# Shaping a nanobody against a corrinoid protein

The target is the B12-binding domain of the trimethylamine corrinoid protein from Methanosarcina barkeri.

Target sequence: LGTVAIGTIEGDIHSIGKDIVASMLNIAGFKVVDLGRDVPINTFVEKVKELKPQVVASSALMTTTMVNQIQIEEQLKEAGVRDQVKTMVGGAPVTQDWADKIGADIYGESANDAVAKVKAALNV

Starting nanobody, numbered sequentially along the chain: EVQLVESGGGLVQPGGSLRLSCAASGFDLDYAYGIHWVRRAPGKGEELVARIRALSGFTYYADSVKGRFTISADISKNTAYLQMNSLRVEDTAVYYCARESKYSGSIYSIDSLDHWGQGTLVTVSS

Every structure and binding outcome here is a computed prediction, untested by experiment.

## CDR2 and its neighboring loops

Problem: Should I prioritize the mutant with L55->I, S56->F and G105->N when choosing which binders to make?

Solution: No particular reason; predicted binding is about unchanged. In the parent sequence, binder L55 and S56 rest against target I70, while G105 in CDR3 skims the stretch around target R82. The mutant cannot be placed reliably, so contacts do not explain the tie. The parent sequence stays.

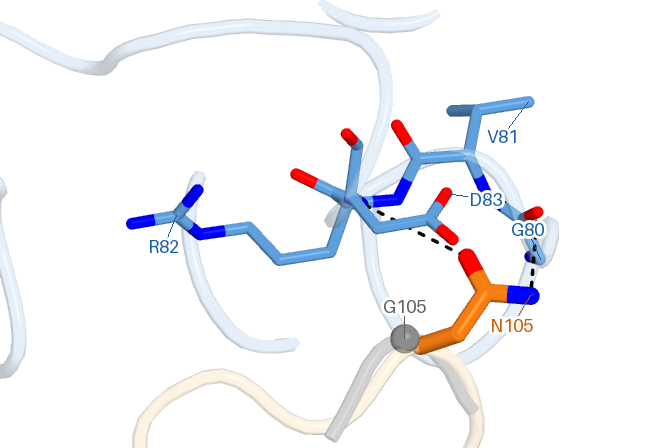
G105->N near target G80, V81, R82 and D83, with the old side chain gray, the new one orange and target residues blue. The close-ups each come from a single predicted structure, whose polar contacts are dashed; the text follows the consensus of the predictions, so the two can differ.

Problem: Would F58->Y make a stronger or a weaker candidate?

Solution: Neither; it is predicted to be equivalent and is set aside. This CDR2 ring lies against target Q71 and E74 as phenylalanine, but only Q71 as tyrosine. The added hydroxyl finds no hydrogen-bond partner on the target.

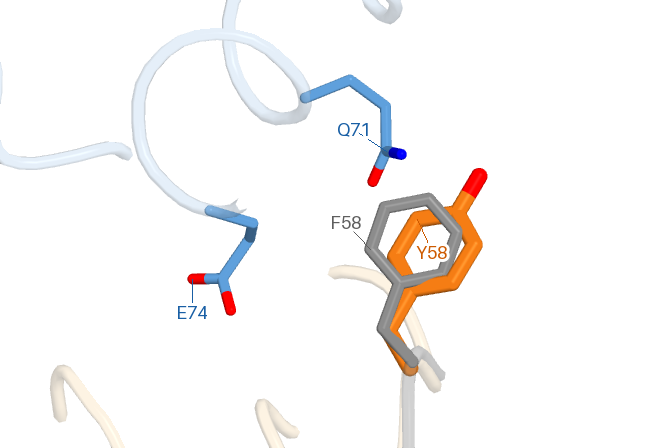
F58->Y beside target Q71 and E74.

Problem: Would swapping the parent sequence for the Y33->F mutant improve our hit?

Solution: No, it's a lateral change in the predictions, so Y33 stays. The CDR1 ring still touches target I102 and G103 but loses its hydrogen bond to the target D100 backbone, suggesting that this bond is dispensable.

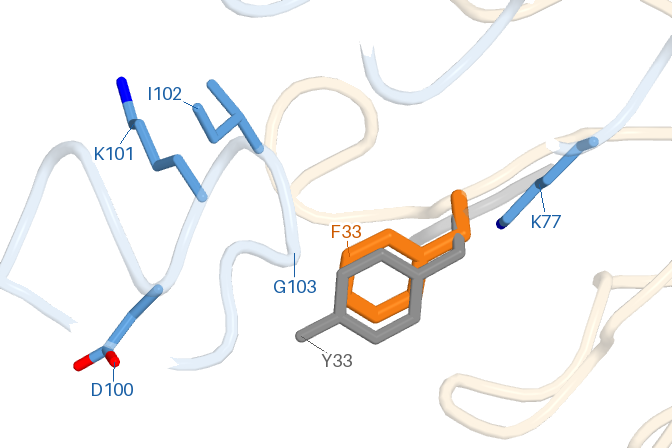
Y33->F with target D100, I102 and G103.

Problem: In which direction do D30->S, R53->N and F58->Y push binding?

Solution: Nowhere; predicted binding stays put, and none is kept. Binder D30 and R53 give up their salt bridges to target K101 and E74, respectively. In exchange, N53 hydrogen-bonds to target E74, and Y58 to target Q71 and Q75. Gains and losses may cancel.

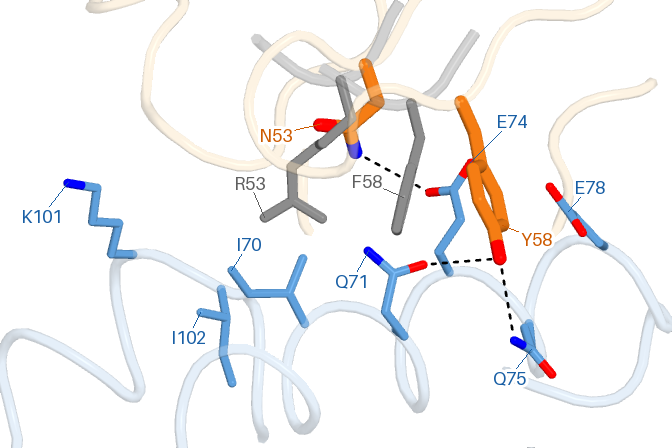
F58->Y and R53->N near target Q71, E74 and Q75.

Problem: Should I prioritize S56->A?

Solution: Yes; predicted binding rises, and this becomes the parent sequence. Both side chains touch target I70, but a methyl group plausibly suits that greasy neighbor better than a hydroxyl. Binder F58 now reaches I70 too, and binder G105 gains a backbone-to-backbone hydrogen bond with target R82.

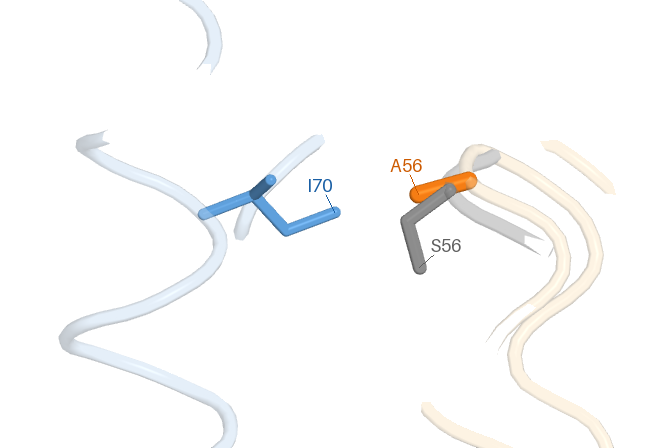
S56->A beside target I70.

## The CDR1 and CDR3 flanks

Problem: Would Y33->H, Y103->R and G105->Q make a stronger or a weaker candidate?

Solution: Far weaker, the prediction says, so all are dropped. In the parent sequence, Y33 bonds to the target D100 backbone, Y103 grazes target D83, and G105 pairs with the target R82 backbone. Glutamine might crowd that close approach, but the mutant's placement is too uncertain to identify a cause.

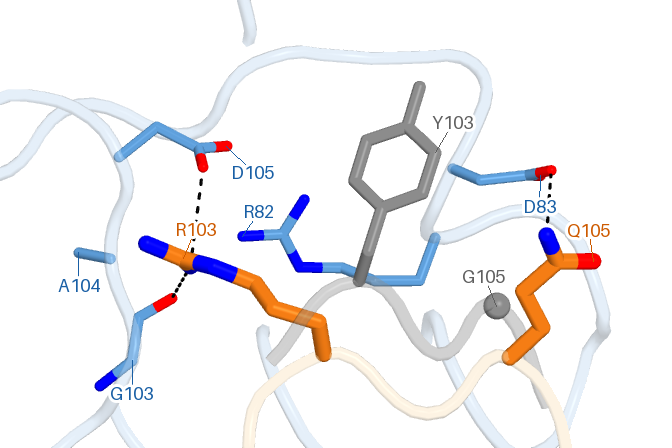
G105->Q and Y103->R near target R82, D83 and D105.

Problem: Would adopting D30->V, Y33->W and L55->K improve our hit?

Solution: No, it's a large predicted setback, and the parent sequence stands. No trustworthy arrangement emerges, leaving only chemical inference. Valine cannot preserve the salt bridge to target K101, tryptophan adds bulk near target G103, and lysine puts a positive charge where leucine touches target I70 and the positive K101.

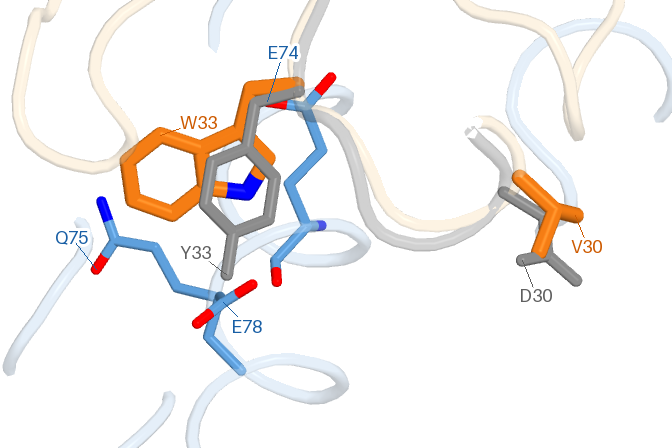
Y33->W and D30->V near target E74, Q75 and E78, with the parent overlaid on the mutant's pose.

## Around target E74 and K77

Problem: In which direction do R53->N, F58->S and D111->S push binding?

Solution: Upward, as predicted binding goes, giving a new parent sequence. Bulky R53 and F58 both lean on target I70 and E74, with the arginine salt-bridging E74 but also approaching the positive target K77. Their smaller replacements each hydrogen-bond to E74, and the binder A56 backbone bonds to target Q71. Binder position 111 makes no lasting contact either way. Compact polar groups may fit better here, though no mutation can take sole credit.

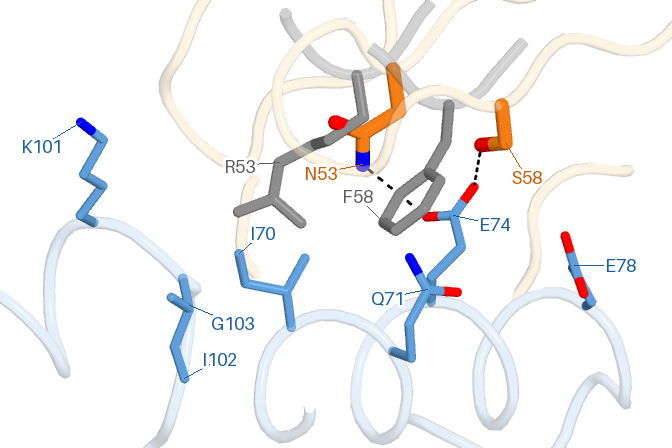
R53->N and F58->S with target I70, Q71 and E74.

Problem: Should I prioritize L55->D, K102->E and I107->H?

Solution: No, deprioritize this mutant; predicted binding falls sharply. In the parent sequence, L55 touches target I70 and I102, K102 touches target G103, and I107 lies along target K77 and E78. The new contacts cannot be assigned with confidence. Losing hydrophobic packing while adding acids to face an acid-rich surface may be responsible.

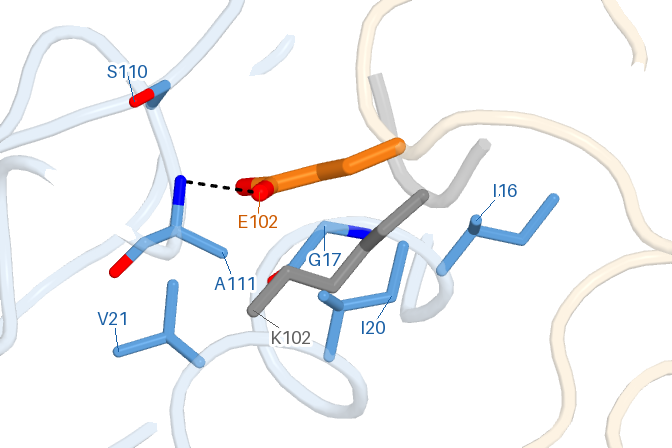
K102->E near target I16, I20 and V21, with the parent overlaid on the mutant's pose.

Problem: Would K102->N alone make a stronger or a weaker candidate?

Solution: Neither; it is modelled as equivalent, so K102 stays. This CDR3 lysine touches target G103 and bonds through its backbone to target K77, whereas asparagine holds no steady contact. Those interactions apparently contribute little.

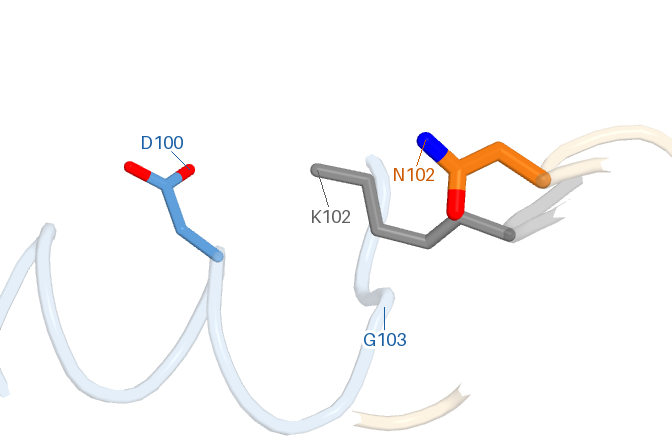
K102->N near target D100 and G103.

Problem: Would swapping the parent sequence for the S58->L mutant improve our hit?

Solution: No, it's a predicted setback, and S58 stays. Leucine rests against target E74 but cannot replace serine's hydrogen bond to it. Nearby, binder A56 loses its contacts with target Q71 and E74. Despite new bonds from CDR3, the extra bulk may keep CDR2 from seating closely.

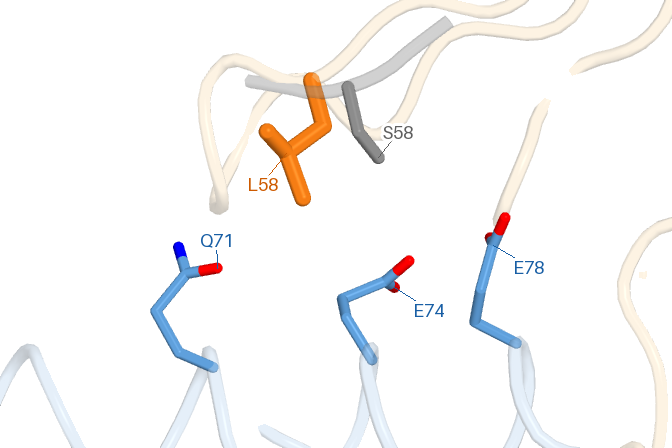
S58->L with target Q71, E74 and E78.

## Across CDR1, CDR2 and CDR3

Problem: In which direction do A32->G, S104->A and S112->G push binding?

Solution: Upward in the prediction, so this becomes the parent sequence. Binder position 32 gives up a backbone bond to target K101 and packing against target I102, while 104 stays marginal and 112 makes no steady contact. Elsewhere, binder Y31 bonds to target D97 again, A56 meets target I70, and Y108 bonds to the target E78 backbone, although D30 loses its salt bridge. The mutated residues' own contacts do not explain the gain; the loops may simply settle better.

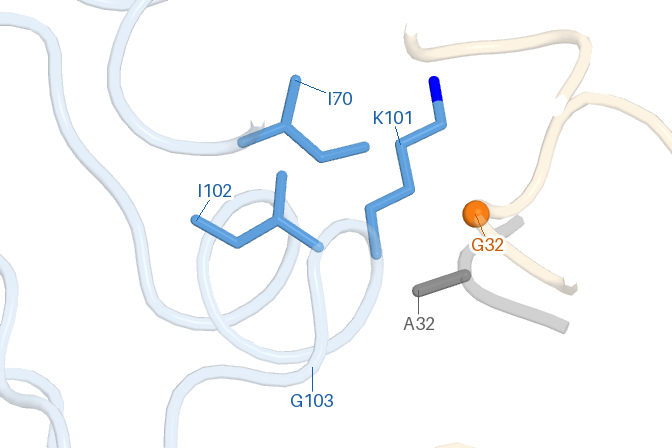
A32->G near target I70, K101 and I102.

Problem: Should I prioritize Y31->F, N53->R and I107->Y?

Solution: No, leave this mutant behind; predicted binding falls steeply. F31 lacks the hydroxyl that bonds to target D97. R53 forms salt bridges with target E74 and E78 but approaches the like-charged K77. Y107 bonds to the target backbone at K77 and G80, yet loses isoleucine's packing on E78. Any of these could contribute.

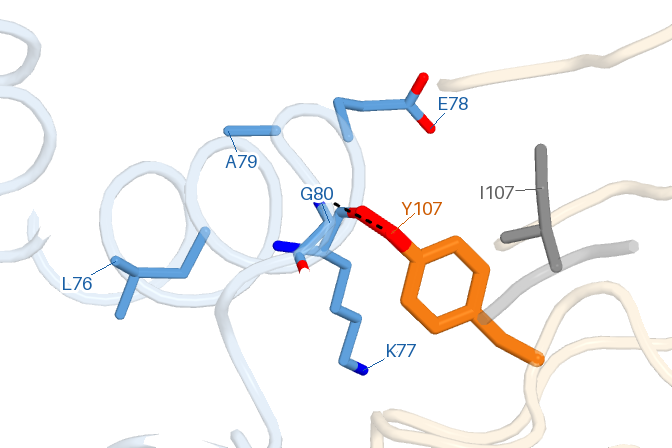
I107->Y near target K77, E78 and G80, with the parent overlaid on the mutant's pose.

Problem: Would N53->R by itself make a stronger or a weaker candidate?

Solution: Far weaker by prediction, so N53 stays. Arginine again trades a hydrogen bond to target E74 for salt bridges with E74 and E78, close to K77. Binder R51 switches from E74 to E78, and Y31 loses its bond to target D97. The long side chain seems to disturb its neighbors more than its salt bridges repay.

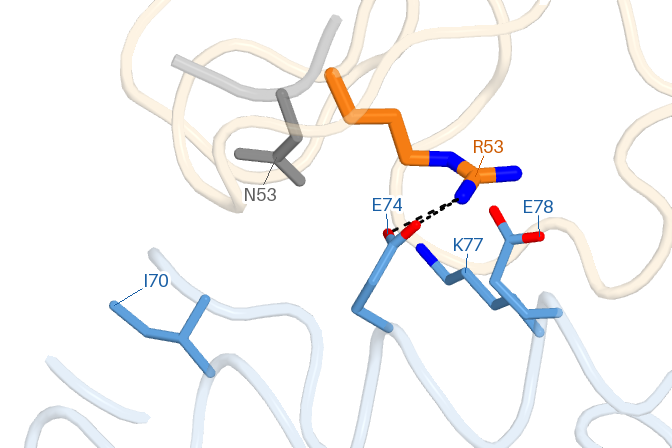
N53->R with target E74, K77 and E78.

Problem: Would adopting L55->M, S101->Y and G105->E improve our hit?

Solution: No, the computed result is a setback, and none is kept. M55 retains leucine's partners and adds target W98, while Y101 finds no stable partner where serine grazes target K77. E105 loses glycine's backbone bond to target R82 and sits beside the negative target D83. Binder I107 also loses its backbone bond to K77, so repulsion may be unsettling CDR3.

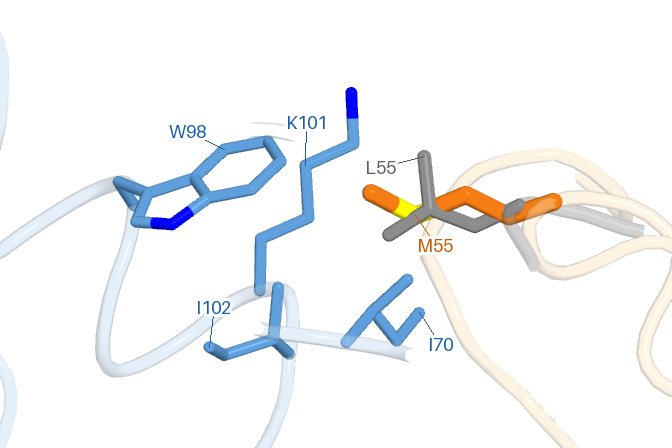
L55->M with target I70, W98 and K101.

Problem: In which direction do G32->A, N53->R and A56->S push binding?

Solution: Downward in the prediction, so the parent sequence stands. A32 regains its backbone bond to target K101, and R53 forms a salt bridge with target E74. However, S56 only brushes target I70, Q71 and E74, where alanine sits snugly, and binder Y31 loses its bond to target D97. The result fits the earlier single mutations at 53 and 56, without separating their effects.

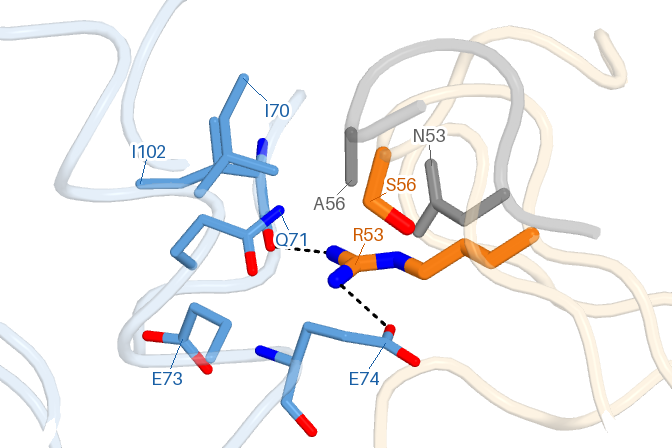
N53->R and A56->S near target I70, Q71 and E74.

## The whole interface

The best design carries A32->G, R53->N, S56->A, F58->S, S104->A, D111->S and S112->G. It is predicted to be far better than the start, with moderate confidence in its interface.

Final sequence: EVQLVESGGGLVQPGGSLRLSCAASGFDLDYGYGIHWVRRAPGKGEELVARINALAGSTYYADSVKGRFTISADISKNTAYLQMNSLRVEDTAVYYCARESKYAGSIYSISGLDHWGQGTLVTVSS

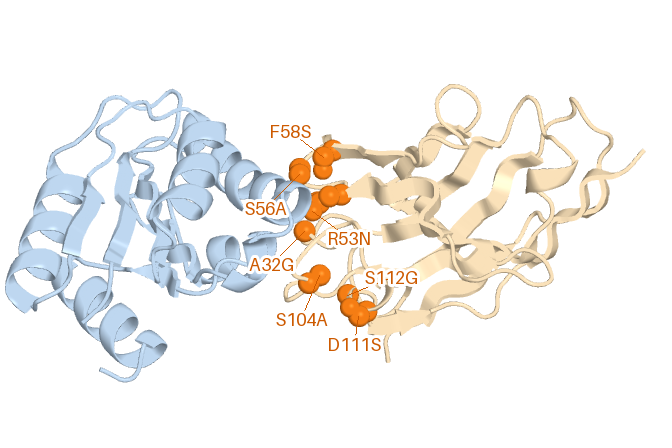
The final complex, with the target pale blue, the binder pale orange and side chains that differ from the start as orange spheres.

The predictions favor a compact CDR2 around target E74, with short hydrogen-bond donors at binder positions 53 and 58 beside the salt bridge from R51. Next to them, nonpolar A56 and L55 cover target I70. Single mutations give the clearest support to N53, A56 and S58.

On the flanks, the favored design uses Y31 to reach target D97, E100 to pair with target K77, and I107 and Y108 to lie against target E78. It also keeps glycine at 105, whose backbone meets target R82. These roles are inferred from contacts rather than isolated tests, while the binder's Y33 hydroxyl and K102 side chain appear to matter little.

Once CDR2 is compact, the predictions disfavor arginine at binder position 53 and leucine at 58. More tentatively, they argue against a charge at 55 or an acid at 105. This target appears to reward close fit more than extra salt bridges.